# A nanobody against a HicB-like antitoxin, change by change

The surface covered by this nanobody ran from a beta strand onto the side of a helix, where nonpolar side chains lay among charged ones. It belonged to a HicB-like antitoxin domain-containing protein from the Parcubacteria group. All structures and binding effects described here were computed, and none was measured.

Target sequence: MKKTYHIKTKYGTFGVIIWYDRADKAYLVRVPSLDNAATFGSSLADAKRMAADLIELLCVVAFDKGKIVIDDERRVFGRSKFARTTGVAELIA

Starting nanobody: QLQLVESGGGLVQAGGSMRLSCAASRNIIYYTMGWHRQAPGKQRELVAKIMRRKPEYADSVKGRFTISRDNTKNTVYLQMNSLKVEDTAVYYCAAFDHFKAQSYWGQGTQVTVSS

Folding the sequences together gives this model.
């Protein structure tokens, strides 16, 4: 039975789909908003941890490539480039 | 098309140490890297894996084996200490592609532990 969970990470909250697969004897994970990226775990709790780790990995890689991340609550995360631009505007004001 | 090449295997006496290396042909930052082993007549089993955070280990190797990765060298290591005869196996490096949901495997390196 596939269920959607909301996984909180330091780079935002993301919906993940988790289900048990009898053939693989594992809890399979998909992260739809991150190009349907996949992982798995040995239990539901382990699968949730693996999902969080995967989300954070993909976010860090995106930041290293100069991209931003928009989580499933439409919050924006990224390099301090935007914060630096905001900071410059505040200094002028 | 990710290629993995293991090295560092060989013969070692029980109680000894050995370090395996796995060189990847491409950047491994997107992959969960792991080591598996297959003893004669047995199924291949997970030994250790690492994504971004703490490694995970099979119960039979906890406290004796350490997996690590160097993303700048595209290399994964398995430090094996306090080796037992039961650790004798072909050791395979594996990389899991989180987008394709597929694994890539090396050709394996033999580790033989003699008493």

Residues are numbered sequentially along each chain, without an antibody numbering scheme. At the start, the binder's CDR1 and CDR2 loops lay along the target helix, while CDR3 paired with the strand backbone at target Ala38.

## Isoleucine 29 to arginine and glutamate 56 to aspartate

Changing the binder's isoleucine 29 to arginine and glutamate 56 to aspartate increased predicted affinity. In CDR1, Ile29 had rested against target Val61. The longer arginine kept that contact and reached target Asp64 to form a salt bridge. In CDR2, Glu56 had sat near the like charge of target Asp46, whereas the shorter aspartate paired with target Arg49. Better charge matching probably helped, although the share due to each change could not be separated. Both were carried forward.

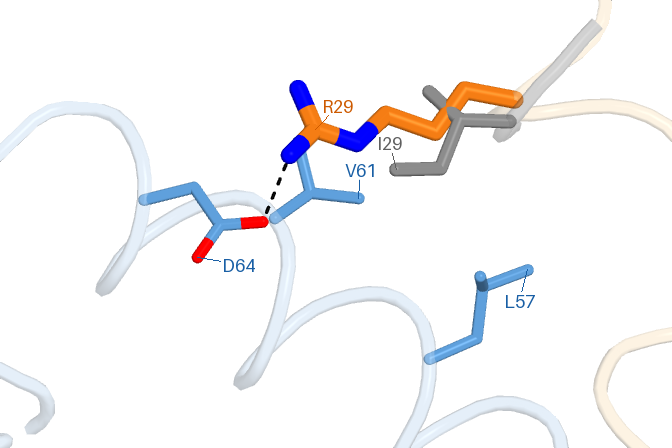
Isoleucine 29 to arginine, with the old side chain in gray, the new one in orange, and target Leu57, Val61 and Asp64 in blue. These views use one predicted model apiece and draw its polar contacts as dashes; the text counts only contacts that most of the models share.

## Histidine 98 to glutamate

The change of histidine 98 to glutamate, in CDR3, was strongly disfavored by the calculation. His98 had leaned on target Leu54 and hydrogen bonded to the backbone of target Ala38 through both its main chain and its side chain. The mutant could not be placed reliably on the target. A likely reason was the cost of stripping water from a carboxylate beside a leucine. Histidine stayed.

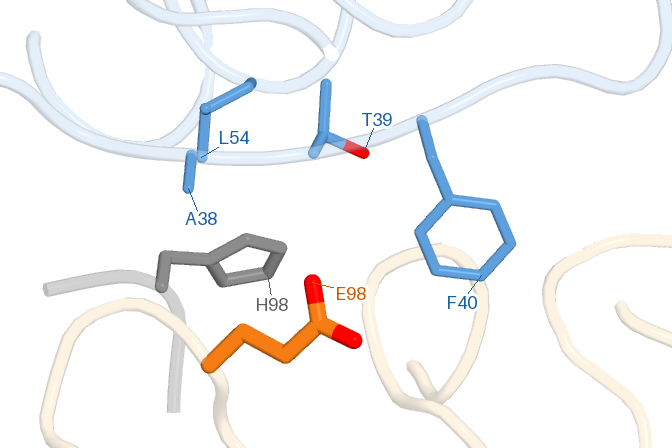
Histidine 98 to glutamate, beside target Ala38, Thr39, Phe40 and Leu54.

## Phenylalanine 99 to valine

Predicted binding was weaker on changing phenylalanine 99 to valine. This CDR3 ring had spanned target Asp35, Ala37 and Leu58, touching loop, strand and helix at once, but valine only grazed Asp35 and seemed too short for the space. Elsewhere, binder Arg29 lost its close fit against target Val61 and Asp64, binder Tyr30 lost a hydrogen bond to target Lys65, and binder Asp56 came near target Asp46. The mutant was set aside.

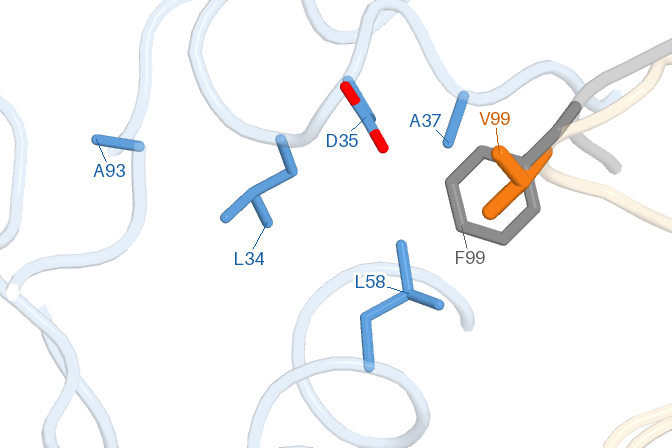
Phenylalanine 99 to valine, with target Leu34, Asp35, Ala37 and Leu58.

## Phenylalanine 99 to asparagine

Changing phenylalanine 99 to asparagine was expected to reduce affinity. The amide made only glancing contact with target Arg30 and Ala37, and the bond from binder Tyr30 to target Lys65 again disappeared. A small polar group was presumably a poor substitute for a ring that had covered target Leu58. The best design so far kept Phe99.

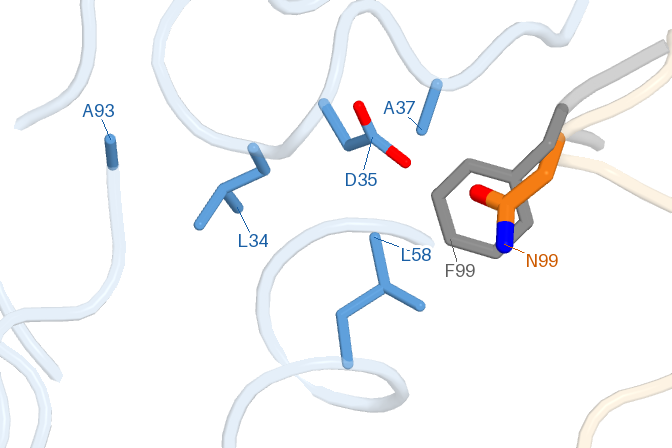
Phenylalanine 99 to asparagine, near target Leu34, Asp35, Ala37 and Leu58.

## Phenylalanine 99 to aspartate

With the change of phenylalanine 99 to aspartate, predicted affinity decreased. Aspartate held no lasting contact with the target, as might be expected of an acid facing nonpolar side chains and target Asp35. Binder Arg29 and Tyr30 lost the same contacts as in the valine mutant, and like charges drew together, binder Arg52 near target Lys10 and binder Asp56 near target Asp46. Since neutral replacements had fared similarly, the missing ring was a simpler explanation than the added charge. The change was dropped.

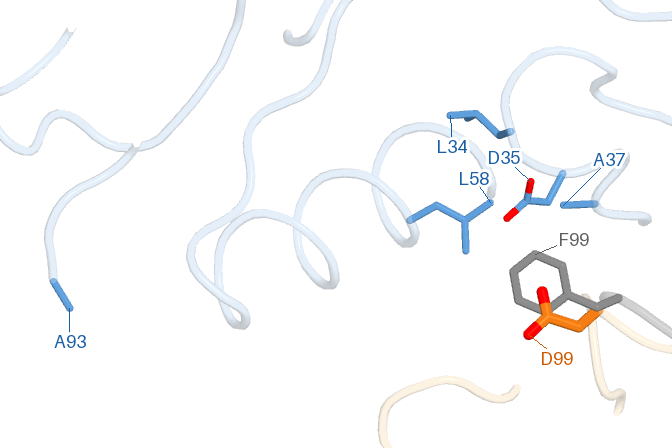
Phenylalanine 99 to aspartate, shown with target Leu34, Asp35, Ala37 and Leu58.

## Lysine 54 to arginine

The change of lysine 54 to arginine, in CDR2, was favored by the calculation. Lysine had found no consistent partner, whereas arginine formed a salt bridge with Asp53 on the target helix. There were apparent costs: the arginine lay near target Arg49, and binder Asp56 lost its bridge to that residue and approached target Asp46. The broad guanidinium group, well shaped for pairing with a carboxylate, seemingly outweighed them. Arg54 joined the best design so far.

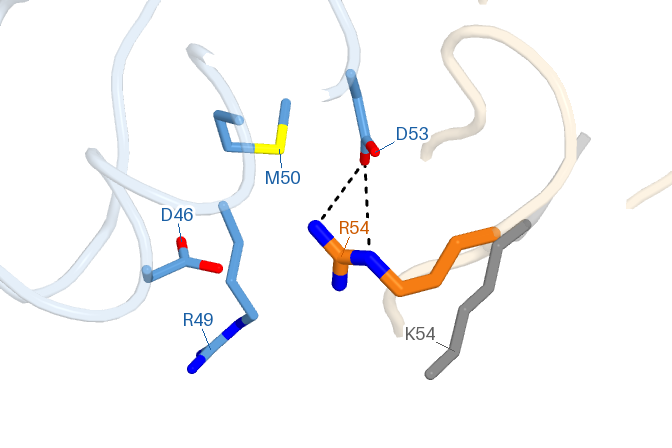
Lysine 54 to arginine, with target Asp46, Arg49, Met50 and Asp53.

## Methionine 51 to phenylalanine

Predicted binding was stronger on changing methionine 51 to phenylalanine. In the best design so far, this CDR2 methionine had touched target Asp53, Leu54 and Leu57. The ring kept those contacts and added target Met50, suggesting that a broad, rigid side chain covered the helix better.

Contacts also shifted further away. Binder Thr32 and Lys49 settled against target Phe40, and Gln43 of the binder framework hydrogen bonded to target Lys25, while binder Arg29 left target Val61 and binder Tyr30 lost its bond to target Lys65. Phe51 was kept.

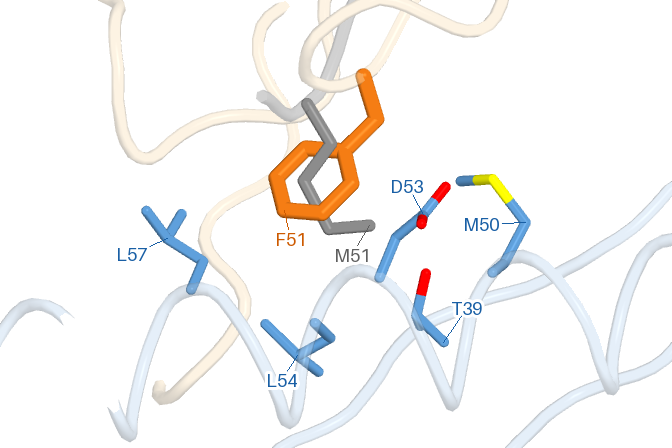
Methionine 51 to phenylalanine, among target Thr39, Met50, Asp53, Leu54 and Leu57.

## Tyrosine 30 to leucine and histidine 98 to methionine

Together, the changes of tyrosine 30 to leucine and histidine 98 to methionine were expected to enhance affinity. In CDR1, Tyr30 had by now been lying against target Leu57 and Val61, and leucine retained only Leu57. In CDR3, methionine gave up histidine's side-chain hydrogen bond and its contact with target Thr39. However, it preserved the main-chain bond to target Ala38 and extended across target Leu54 to Leu58. A flexible nonpolar chain plausibly suited those leucines, though this mutant alone could not assign the credit. Both changes went forward.

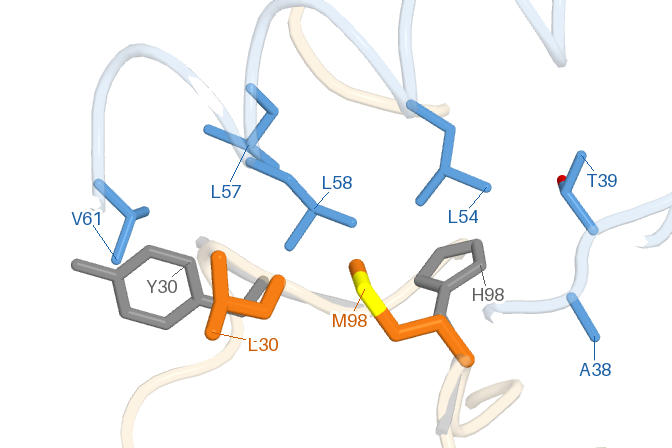
Histidine 98 to methionine and tyrosine 30 to leucine, with target Ala38, Thr39, Leu54, Leu57, Leu58 and Val61.

## Phenylalanine 99 to leucine

Changing phenylalanine 99 to leucine decreased predicted affinity sharply. Leucine still reached target Leu58 but no longer met Asp35 or Ala37. Its binder neighbor Met98 shifted off target Leu58 onto Ala38 and Thr39, and binder Arg52 lost both its contact with target Asp53 and its salt bridge to target Glu56. Being nonpolar was apparently not enough here, and the ring's length and flat shape may also have helped position Met98. Phe99 remained.

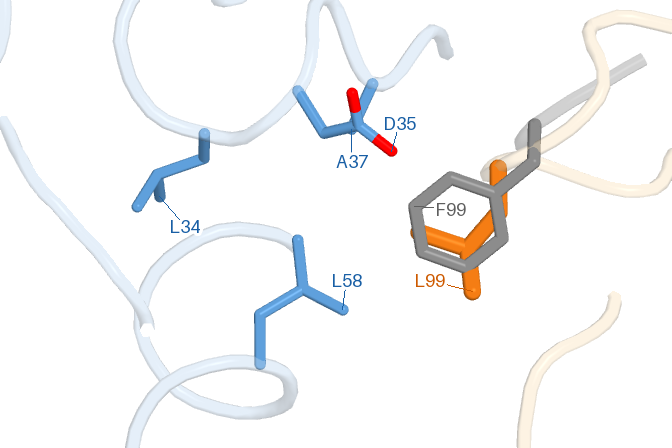
Phenylalanine 99 to leucine, beside target Leu34, Asp35, Ala37 and Leu58.

## Arginine 54 to tyrosine

For the change of arginine 54 to tyrosine, predicted binding was much weaker. Arginine had lain alongside target Arg49 while bridging to target Asp53, and the mutant gave no dependable model of the complex. Tyrosine could not supply that salt bridge, but the earlier lysine had not made it either, so the loss of positive charge or the bulk of a stiff ring may also have mattered. Arginine was retained.

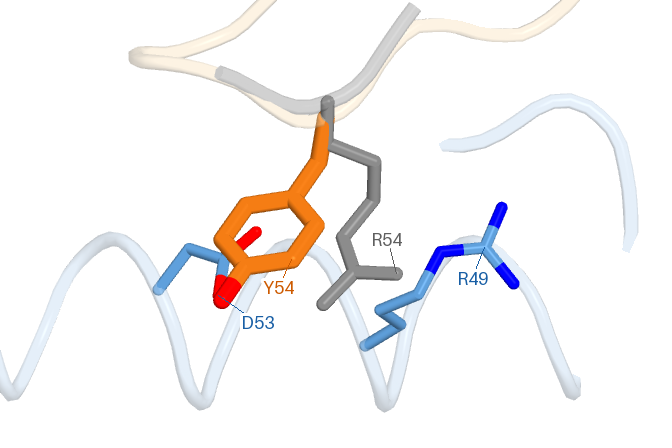
Arginine 54 to tyrosine, with target Arg49 and Asp53.

## Methionine 98 to histidine

Changing methionine 98 to histidine was expected to reduce affinity greatly. Histidine recovered its side-chain bond to the backbone of target Ala38 and its contact with target Thr39, but did not reach target Leu58. Binder Thr32 also parted from target Phe40, and binder Asp56 lost a hydrogen bond to target Ser42.

Because binder Leu30 stayed in place, this mutant isolated position 98 and pointed to methionine as the likely source of the earlier paired gain. Covering the target's leucines appeared to be worth more than the extra hydrogen bond, and Met98 was kept.

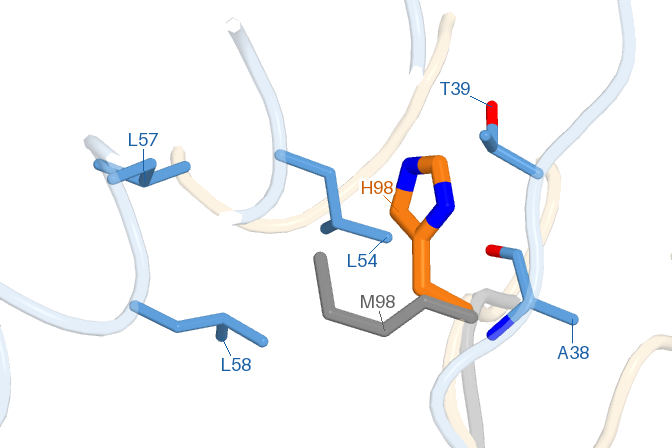
Methionine 98 to histidine, near target Ala38, Thr39, Leu54, Leu57 and Leu58.

## Phenylalanine 51 to tyrosine and alanine 101 to phenylalanine

The mutant combining phenylalanine 51 to tyrosine with alanine 101 to phenylalanine was heavily disfavored by the calculation. Phe51 had covered the target helix from Met50 to Leu57, while Ala101 in CDR3 had just brushed target Arg30 and Ala38. No trustworthy arrangement emerged from which to read new contacts. A hydroxyl buried against the helix or a large ring crowding the strand could each have been responsible. Neither change was adopted.

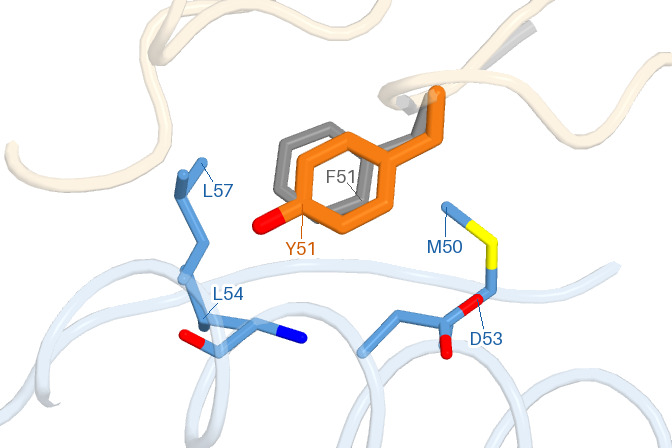
Phenylalanine 51 to tyrosine, with target Met50, Asp53, Leu54 and Leu57.

## Phenylalanine 51 to arginine and methionine 98 to tryptophan

On changing phenylalanine 51 to arginine and methionine 98 to tryptophan, predicted affinity decreased steeply. Both original side chains had touched target Leu54, within the nonpolar patch, and without them the binder's placement became uncertain. Arginine may have brought charge into that patch, and tryptophan may have been too large to preserve the backbone pairing with target Ala38, but the effects could not be told apart. The best design so far was unchanged.

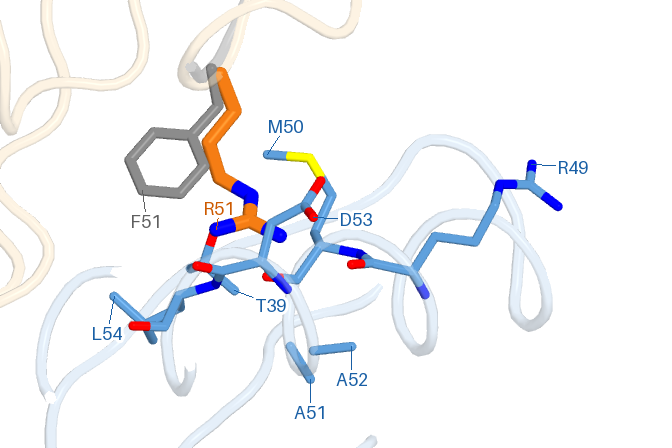
Phenylalanine 51 to arginine, with the mutant overlaid on the earlier design's position, near target Thr39, Arg49, Met50, Asp53 and Leu54.

## Phenylalanine 99 to proline

The change of phenylalanine 99 to proline made predicted binding far weaker. It removed the ring that had joined target Asp35, Ala37 and Leu58, and no convincing complex was obtained. Proline also restricts the main chain, so it may have distorted CDR3 right beside the bond between binder Met98 and target Ala38. It was not carried forward.

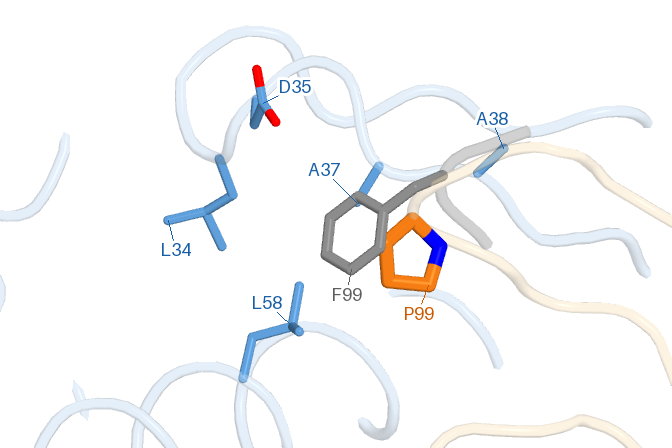
Phenylalanine 99 to proline, among target Leu34, Asp35, Ala37, Ala38 and Leu58.

## Methionine 98 to asparagine

Changing methionine 98 to asparagine brought a large decrease in predicted affinity. Like histidine, asparagine bonded to the backbone of target Ala38 through both main chain and side chain, and touched target Leu54 without reaching Leu58. A new contact between binder Thr32 and target Met50 did not compensate. This supported the inference that nonpolar reach mattered more here than added hydrogen bonding, and methionine stayed.

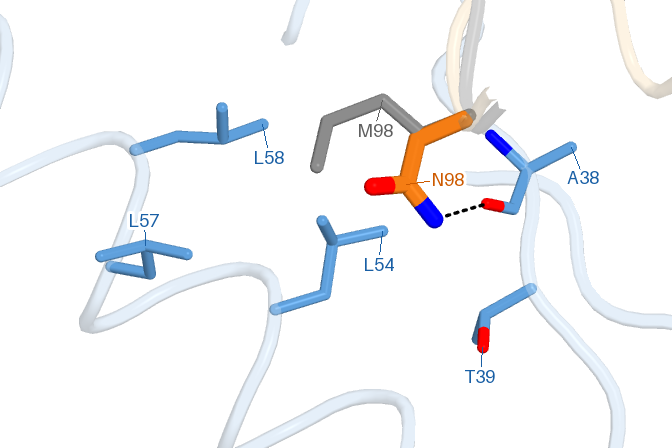
Methionine 98 to asparagine, beside target Ala38, Thr39, Leu54, Leu57 and Leu58.

## Leucine 30 to isoleucine and arginine 52 to histidine

The changes of leucine 30 to isoleucine and arginine 52 to histidine were together disfavored by the calculation. Isoleucine, which branches nearer the backbone, only skimmed target Leu57, where leucine had rested. In CDR2, Arg52 had lain across target Asp53 and Leu57, hydrogen bonded to the Asp53 backbone and formed a salt bridge with target Glu56. The shorter, largely neutral histidine maintained none of this. That looked like the greater loss, but neither change was tested alone, and neither was kept.

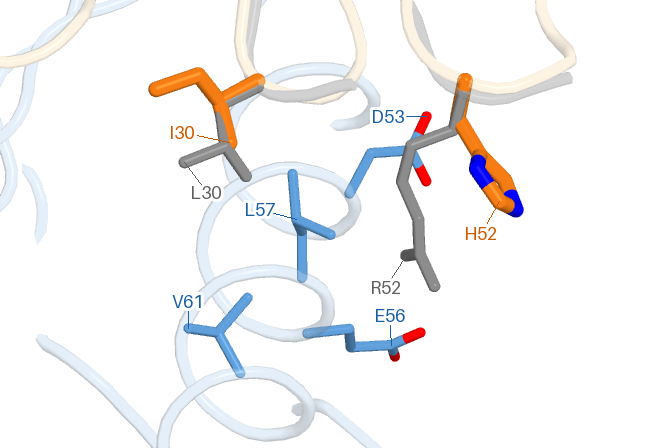
Arginine 52 to histidine and leucine 30 to isoleucine, with target Asp53, Glu56, Leu57 and Val61.

## The final design

The best design overall combined isoleucine 29 to arginine, tyrosine 30 to leucine, methionine 51 to phenylalanine, lysine 54 to arginine, glutamate 56 to aspartate and histidine 98 to methionine. Its predicted binding was much stronger than that of the starting nanobody, and its interface was modelled with confidence.

Final nanobody: QLQLVESGGGLVQAGGSMRLSCAASRNIRLYTMGWHRQAPGKQRELVAKIFRRRPDYADSVKGRFTISRDNTKNTVYLQMNSLKVEDTAVYYCAAFDMFKAQSYWGQGTQVTVSS

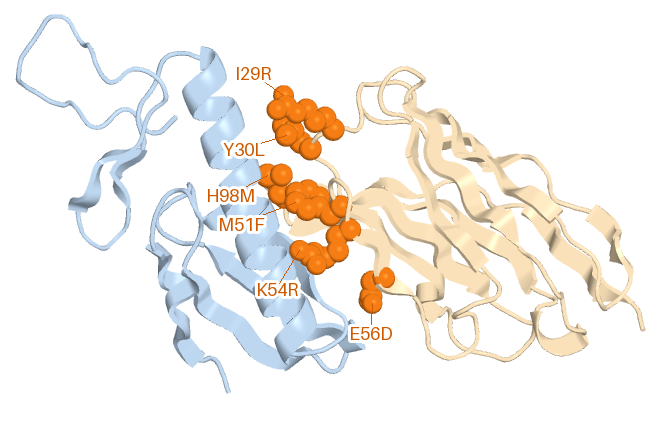
The whole final complex, with the target in pale blue, the binder in pale orange, and side chains that differ from the start as orange spheres.

## What this target wanted from a binder

The predictions favored a nonpolar center built from binder Phe51, Met98 and Phe99. Position 51 did best with a plain aromatic ring over target Met50, Leu54 and Leu57. Position 98 called for a flexible nonpolar chain reaching target Leu54 and Leu58 while its backbone paired with target Ala38. At position 99, phenylalanine spanned target Asp35, Ala37 and Leu58 and outdid every replacement tried. Binder Thr32, Lys49 and Phe96 covered target Phe40, although they were never varied.

Around that center, the favored design set arginines against the acids of the target helix: binder Arg29 with target Asp64, binder Arg52 with target Glu56, and binder Arg54 with target Asp53. Only position 54 was tested on its own.

The predictions argued against smaller side chains or proline at 99, polar or acidic ones at 98 even when they added a hydrogen bond, and tyrosine at 54. Less certainly, because the changes came in pairs, they also discouraged a hydroxyl or charge at 51, large rings at 98 and 101, isoleucine at 30 and histidine at 52.